Biochemist: Let's start with the surface our binder covers. The target is a bacterial TldD/PmbA family protein, perhaps one domain of it, and the binder is a minibinder of 84 residues.
Target sequence: MTALARNKINSLVRILKNKSSVEFKHDELYYQVFESSEGGYAINVYSSDARDEDGELIYSNMIDGGLCSGSARDAVTFML
Starting binder sequence: DRRIRRLLDVIDIFEALKPSYGEELRELKAALQALLEQPVSDEERKAVLQDVRTALQEILQEARREPGGETFWRRFLEALRRRQ

Modelled complex:
């Protein structure tokens, strides 16, 4: 893992911990990571960065999803 | 609100493809319908929407892990595309 990739991951993890969610682009795919009230994380993966009027990625573009029970860092890297 | 109605549509698709999850999904629909009927703070609305989105993904992945779940998952994604 390169220092640049580590710095990006560290920044995303900080955002997730502070805001309970984070969105990012990686390898032409678009990711949303959400903290669950039950202590885990949900991940949505989209083929497009198209957004609705509220700034949310559009479910009809979703191509994958996942659940992560680990740390915020685990969740950010879970589907990469 | 368009965002709430879109989530309700997603839940309806799920319910149509997996009726056995109807009771679990009903709780999520009730939370969304309550937001449409009563004003709440922006902070409370955001929190409820995030909880619903998270719970929905949890239930989707649970259904996906069952026997035949990949067929369900594929059909769910196809139905989402048709609804746009």
């Amino acid at each position: 893992m390169t220092a640049l990739a580590r710095n990006k991951i560290n920044s995303l993890v900080r955002i997730l911990k502070n805001k309970s969610s984070v969105e990012f682009k990686h390898d032409e795919l678009y990711y949303q990571v959400f903290e669950s009230s039950e202590g885990g994380y949900a991940i949505n993966v989209y083929s497009s960065d198209a957004r609705d009027e509220d700034g949310e990625l559009i479910y009809s573009n979703m191509i994958d999803g996942g659940l992560c029970s680990g740390s915020a860092r685990d969740a950010v890297t879970f589907m990469l | 609100d368009r965002r709430i109605r879109r989530l309700l549509d997603v839940i309806d698709i799920f319910e149509a493809l997996k009726p056995s999850y109807g009771e679990e999904l009903r709780e999520l629909k009730a939370a969304l319908q309550a937001l449409l009927e009563q004003p709440v703070s922006d902070e409370e609305r955001k929190a409820v929407l995030q909880d619903v989105r998270t719970a929905l993904q949890e239930i989707l992945q649970e259904a996906r892990r069952e026997p035949g779940g990949e067929t369900f998952w594929r059909r769910f994604l196809e139905a989402l595309r048709r609804r746009q």
What does the binder meet there?

Structural biologist: On the target, an acidic stretch (D52, E53, D54, E56) leads into a helix carrying Y59 and S60. Beside them lie strands with F34, S36, A42 and N44, and a strand running from I63 through D64, G65 and G66 to L67. The binder's helix 1 faces the acids and Y59, helix 3 crosses the strands, and helix 4 reaches M62 to G65. Everything we discuss, structures and binding effects alike, comes from computation; none of it has been measured.

Biochemist: Then the first candidate is Q84K. Binder Q84 sits in the loop at the chain's end and rests against target S60. What would you expect the substitution to do to the strength of binding, if anything?

Structural biologist: Probably nothing; the predicted change is negligible, and the parent keeps Q84. The model doesn't place K84 with confidence, so its contacts can't be read. One light contact at the chain's end may simply carry little weight.

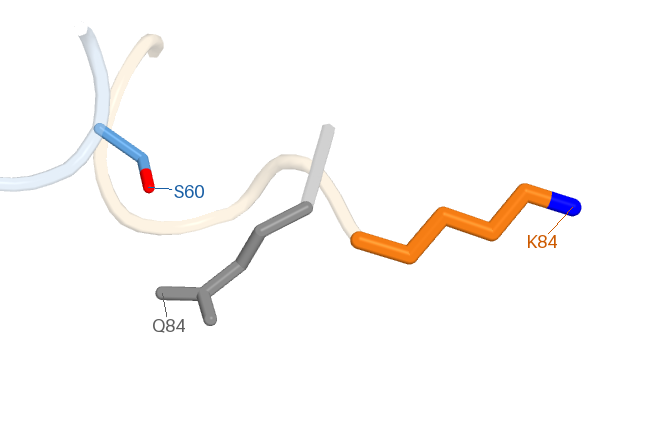
Close-up of Q84K near target S60, with the old side chain in gray, the new one in orange and the target in blue. Each close-up shows one of several predicted models, with close polar atoms joined by dashes; a bond that most other predictions lack is treated as absent in the text.

Biochemist: Next is Q50K, on helix 3. Q50's side chain hydrogen-bonds to the target's backbone at S20 and E35, and it lies against F34. Would this variant be preferred over the parent for engaging the target?

Structural biologist: No, the parent is the better predicted binder, so Q50 stays. K50 has no reliable position in the model. Lysine is longer and charged, and it may not replace the glutamine's hydrogen bonds.

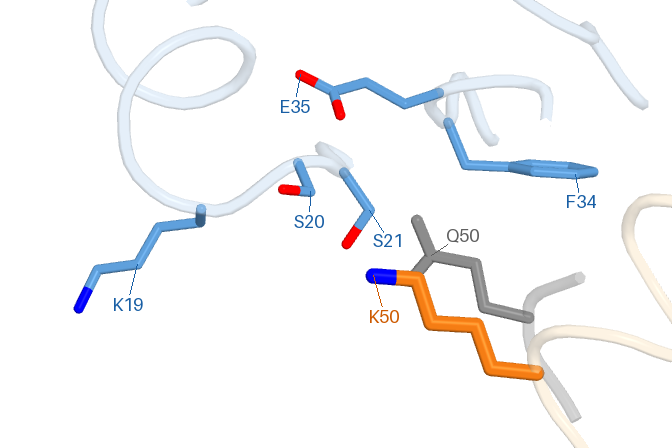
Close-up of Q50K, with target residues K19, S20, S21, F34 and E35.

Biochemist: On helix 4, L77 packs against target M62 and I63. True or false: L77P makes the binder a weaker binder of the target?

Structural biologist: True, it is predicted to become weaker, and L77 is kept. P77's placement is too uncertain to interpret. Proline disrupts helices, so the likely cost is to helix 4 itself as well as to the greasy contact.

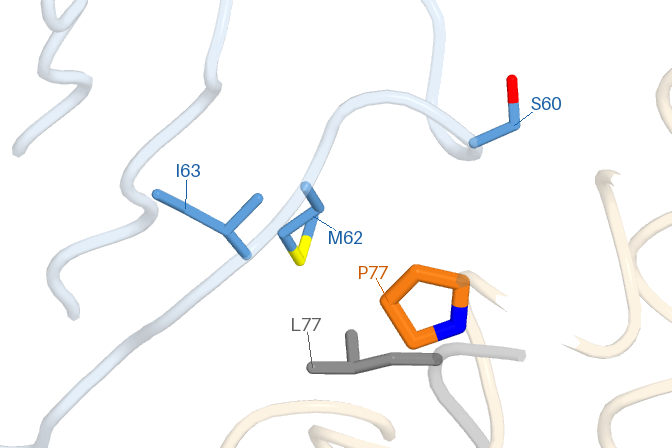
Close-up of L77P, with target residues S60, M62 and I63.

Biochemist: Now R64Q. On helix 3, R64 forms a salt bridge with target D64, and its side chain hydrogen-bonds to the backbone of G65. If R64Q were adopted, would it be worth keeping for binding purposes?

Structural biologist: No, binding is expected to decline with it, so the parent is unchanged. Q64 isn't confidently placed. Glutamine is polar but uncharged, so it can't form the salt bridge to D64, which probably explains the loss.

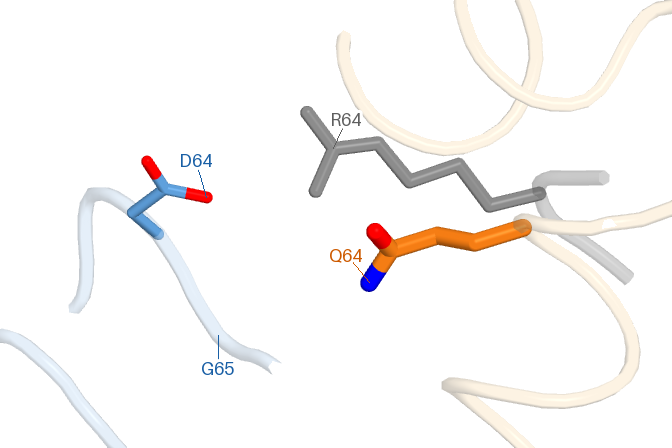
Close-up of R64Q, with target residues D64 and G65.

Biochemist: Still on helix 3, Q57 packs on target A42 and G65 and hydrogen-bonds to N44. Is Q57Y likely to be harmful to binding?

Structural biologist: Yes, likely harmful by the prediction, and Q57 remains. The model is unsure where Y57 goes. My inference is that a large aromatic ring is too bulky for this spot.

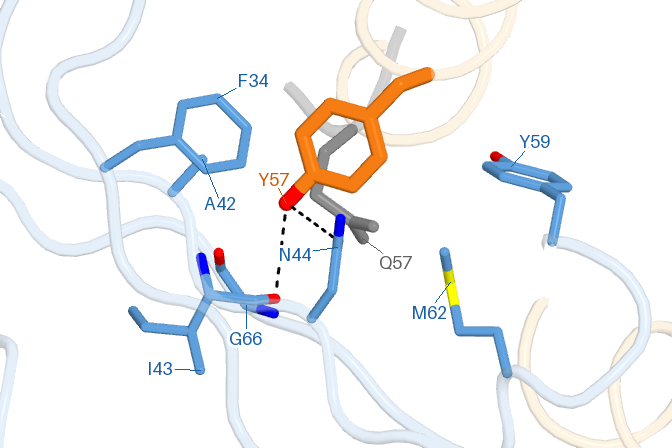
Close-up of Q57Y, with target residues F34, A42, I43, N44, Y59, M62 and G66.

Biochemist: Helix 1 has R3 lying against target D54 and E56, with no salt bridge to either. Which direction does binding move with R3S?

Structural biologist: Upward, by a plain predicted margin, so S3 enters the parent. The serine side chain hydrogen-bonds to D52 and D54, its backbone also hydrogen-bonds to D54, and it still packs on D54 and E56. Elsewhere, binder L56 now packs on Y59, while R6 loses its salt bridge to D52. A short polar side chain seems to suit these acids better than a long one that never paired with them.

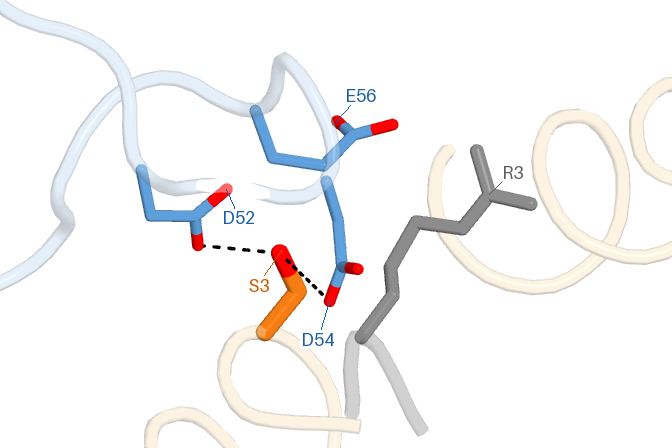
Close-up of R3S, with target residues D52, D54 and E56.

Biochemist: Back to position 57, where glutamine still touches A42 and G65 and bonds to N44. What would you expect Q57A to do to the strength of binding, if anything?

Structural biologist: Probably strengthen it, according to the model, and A57 is carried forward. The hydrogen bond to N44 goes, and A57 packs on target F34 instead. Around it, binder R65 gains a side-chain hydrogen bond to the backbone of L67, though Q50 and T54 each lose a contact. With tyrosine unfavorable and alanine favorable here, small size looks like what matters.

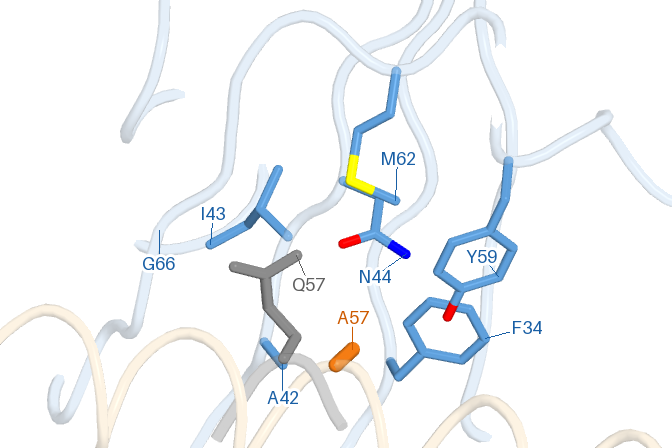
Close-up of Q57A, with target residues F34, A42, I43, N44, Y59, M62 and G66.

Biochemist: One turn along helix 3, Q61 packs on target G65, G66 and L67. Would the Q61F variant be preferred over the parent for engaging the target?

Structural biologist: Yes, it is predicted to bind better, and F61 joins the parent. The ring keeps those three contacts and adds I43, N44 and M62. A broad nonpolar side chain probably makes more of this largely nonpolar patch than glutamine can.

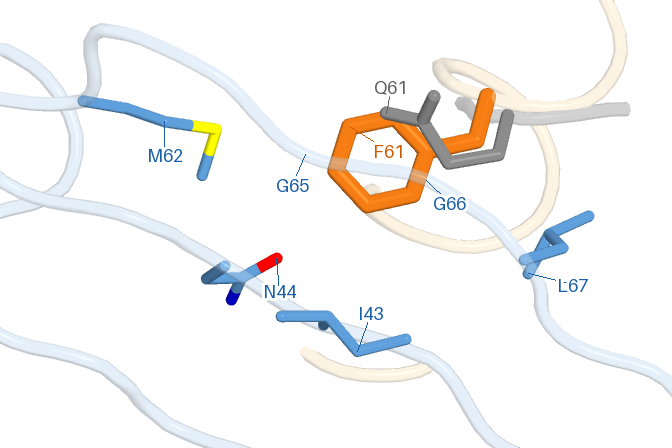
Close-up of Q61F, with target residues I43, N44, M62, G65, G66 and L67.

Biochemist: R53 is a busy residue in the current parent. It has a salt bridge to target E56, hydrogen bonds to Y46 and the backbone of L57, and packing on Y59. True or false: R53Q makes the binder a weaker binder of the target?

Structural biologist: True, and the predicted drop is large, so R53 stays. Q53 keeps only its packing on E56. Losing the positive charge opposite that acid is the likeliest reason.

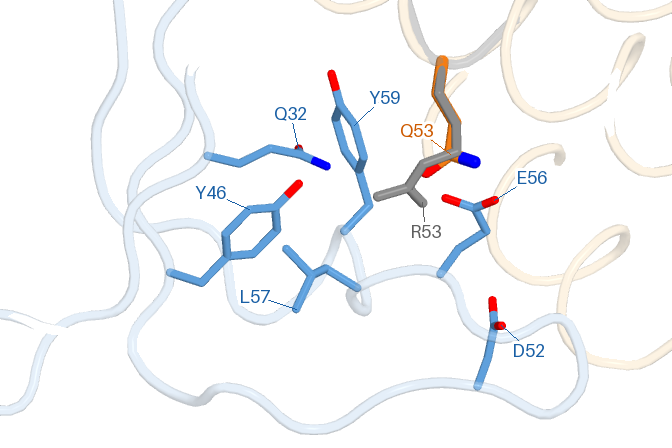
Close-up of R53Q, with target residues Q32, Y46, D52, E56, L57 and Y59.

Biochemist: Nearby on helix 3, L56 packs on target Y59. If L56A were adopted, would it be worth keeping for binding purposes?

Structural biologist: No, binding is expected to fall sharply, and the parent keeps L56. A56 makes no lasting contact with the target. Alanine is probably too short to cover the tyrosine ring as leucine does.

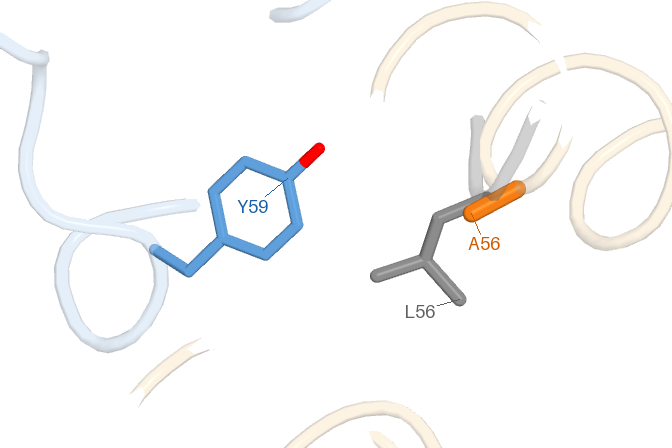
Close-up of L56A, with target residue Y59.

Biochemist: The next candidate changes two residues, E62M on helix 3 and L77I on helix 4. E62 only grazes target L67, while L77 packs on I63. Is the pair likely to be harmful to binding?

Structural biologist: No, likely neutral in the model, and neither substitution is kept. M62 grazes L67 just as the glutamate did, and I77 still packs on I63. Similar contacts fit a flat result, though the pair can't tell us what each change does alone.

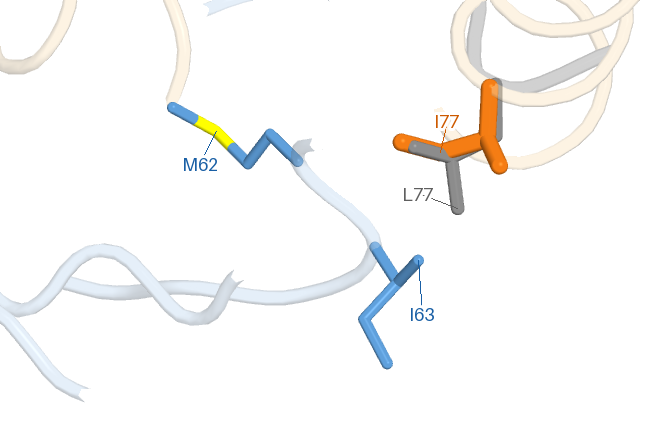
Close-up of L77I, with target residues M62 and I63.

Biochemist: At position 3, the parent's serine packs on target D52 and E53, and it hydrogen-bonds to D54 through its side chain and to E53 through its backbone. Which direction does binding move with S3N?

Structural biologist: Nowhere; it is predicted to stay flat, so S3 remains. N3 keeps the packing and the bond to D54, and its side chain now hydrogen-bonds to the backbone of E53. Asparagine is also small, polar and uncharged, which may be why it performs alike.

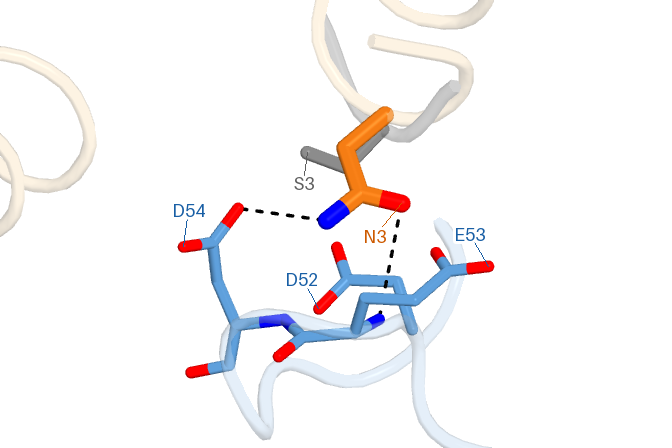
Close-up of S3N, with target residues D52, E53 and D54.

Biochemist: Another pair on helix 3: Q50R with E62R. By now Q50 has no steady contact with the target, and E62 still just grazes L67. What would you expect the two together to do to the strength of binding, if anything?

Structural biologist: Probably strengthen it, on the model's evidence, and both arginines are carried forward. R62 forms a salt bridge with target E38, while R50 settles on nothing. Opposite charges at 62 and E38 offer a plausible reason, but the two changes were never tested apart.

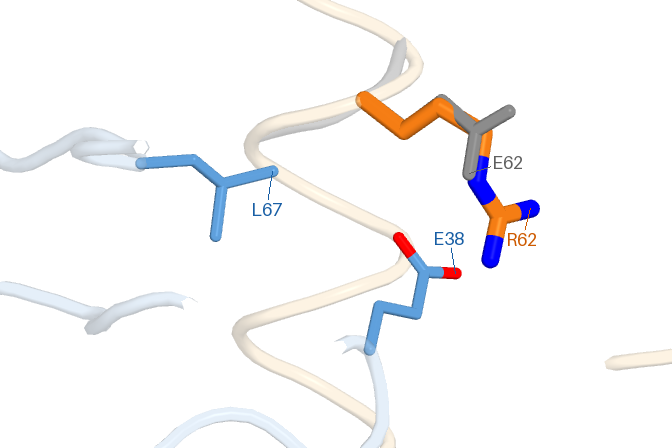
Close-up of E62R, with target residues E38 and L67.

Biochemist: Then D1S with L49Y. D1, in the loop at the start of the chain, comes only loosely near target E53, and L49 on helix 3 packs on D54. Would this variant be preferred over the parent for engaging the target?

Structural biologist: Yes, it is the better predicted binder, and both changes enter the parent. S1 hydrogen-bonds to D54, and Y49 packs on E56. Removing a negative charge from beside the target's acids may help, but the pair can't be separated, so Y49 may matter as much or more.

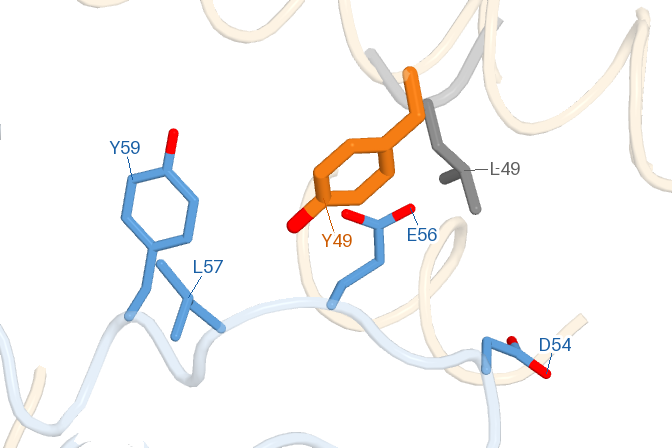
Close-up of L49Y, with target residues D54, E56, L57 and Y59.

Biochemist: On helix 4, L80 has only marginal contact with target Y59, S60 and M62. True or false: L80E makes the binder a weaker binder of the target?

Structural biologist: True, by a wide predicted margin, and L80 stays. E80 packs on S60, and binder R45 gains a salt bridge to D54, yet S1 and S3 lose hydrogen bonds to that same residue. A charged side chain is probably a poor neighbor for Y59 and M62.

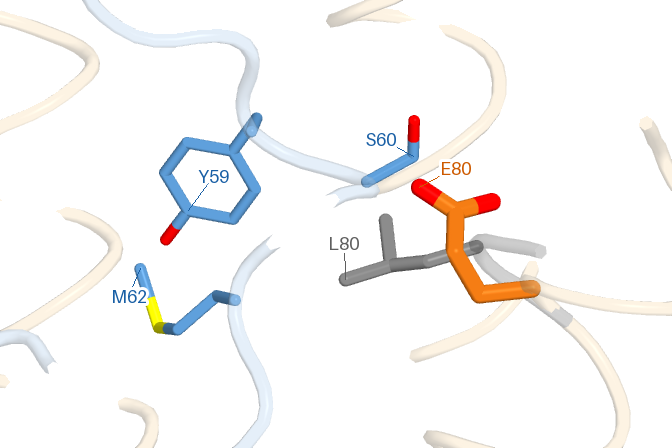
Close-up of L80E, with target residues Y59, S60 and M62.

Biochemist: At the far end of helix 3, R65's side chain hydrogen-bonds to the backbone of target L67. If R65M were adopted, would it be worth keeping for binding purposes?

Structural biologist: No, binding is predicted to decline with it, so R65 is retained. M65 packs on L67 but can't make that hydrogen bond with its side chain. The nonpolar contact apparently doesn't make up for the loss.

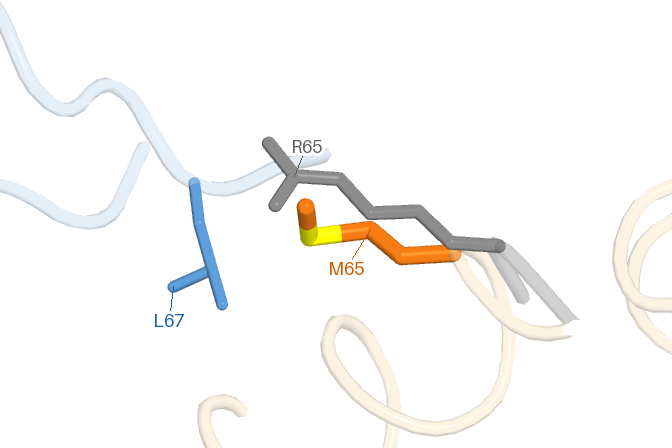
Close-up of R65M, with target residue L67.

Biochemist: A55, also on helix 3, makes no steady contact with the target. Is A55R likely to be harmful to binding?

Structural biologist: Yes, likely harmful in the model, and A55 stays. R55 doesn't reach the target either. Nearby, R50 gains a salt bridge to E56, while R53 comes off F34 and S3 comes off E56. These mixed shifts don't really explain the result.

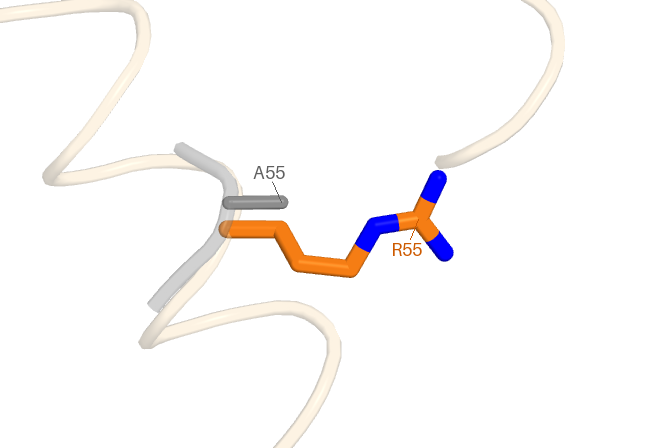
Close-up of A55R, with no target residue close enough to be drawn.

Biochemist: Last, T54R. T54 on helix 3 packs on target F34. Which direction does binding move with this one?

Structural biologist: Nowhere; the prediction is essentially flat, and T54 is kept. R54 still packs on F34 and adds a hydrogen bond to S21, but S1 and S3 lose hydrogen bonds to D54. Those gains and losses may roughly cancel.

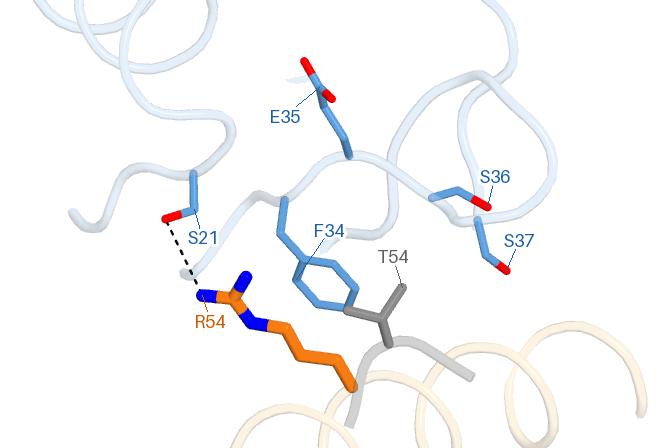
Close-up of T54R, with target residues S21, F34, E35, S36 and S37.

Biochemist: So which design comes out on top?

Structural biologist: The parent as it stood after D1S and L49Y. It carries seven changes from the start: D1S, R3S, L49Y, Q50R, Q57A, Q61F and E62R. It is predicted to bind far better than the starting design.
Final binder sequence: SRSIRRLLDVIDIFEALKPSYGEELRELKAALQALLEQPVSDEERKAVYRDVRTALAEILFRARREPGGETFWRRFLEALRRRQ

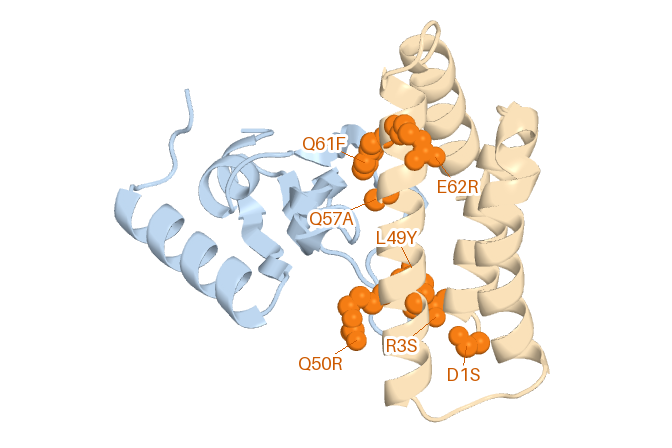
The whole final complex, with the target in pale blue, the binder in pale orange and the side chains that differ from the start as orange spheres.

Biochemist: What does this target want from a binder, then?

Structural biologist: Going by what the predictions favor, start with its acids. At position 3, facing D52 to E56, they prefer a small polar residue: serine beats arginine, and asparagine matches serine. Positive charge still has its place nearby. R2 and R6 form salt bridges with E53 and D52 in the final model, though neither was varied. R53 should stay, since glutamine there is heavily penalized, and so should R64, opposite D64. R65 is worth keeping for its hydrogen bond to the backbone of L67.

Biochemist: And the nonpolar parts?

Structural biologist: Leucine at 56 covers Y59, and alanine is a poor substitute. Position 57 wants something small, while 61 rewards an aromatic ring over G65, G66 and L67. On helix 4, keep 80 nonpolar and avoid proline at 77; isoleucine at 77 was tolerated, but only alongside E62M.

Biochemist: Where should we stay cautious?

Structural biologist: With the pairs. Arginine at 62 has a sensible partner in E38, but it arrived with R50, which touches nothing in the final model. Lysine at 50 looked unfavorable earlier, when Q50 still held its hydrogen bonds. Likewise, S1 and Y49 share their credit. Positions 54 and 84 tolerated the one change each received, whereas arginine at 55 is disfavored for reasons the contacts don't show.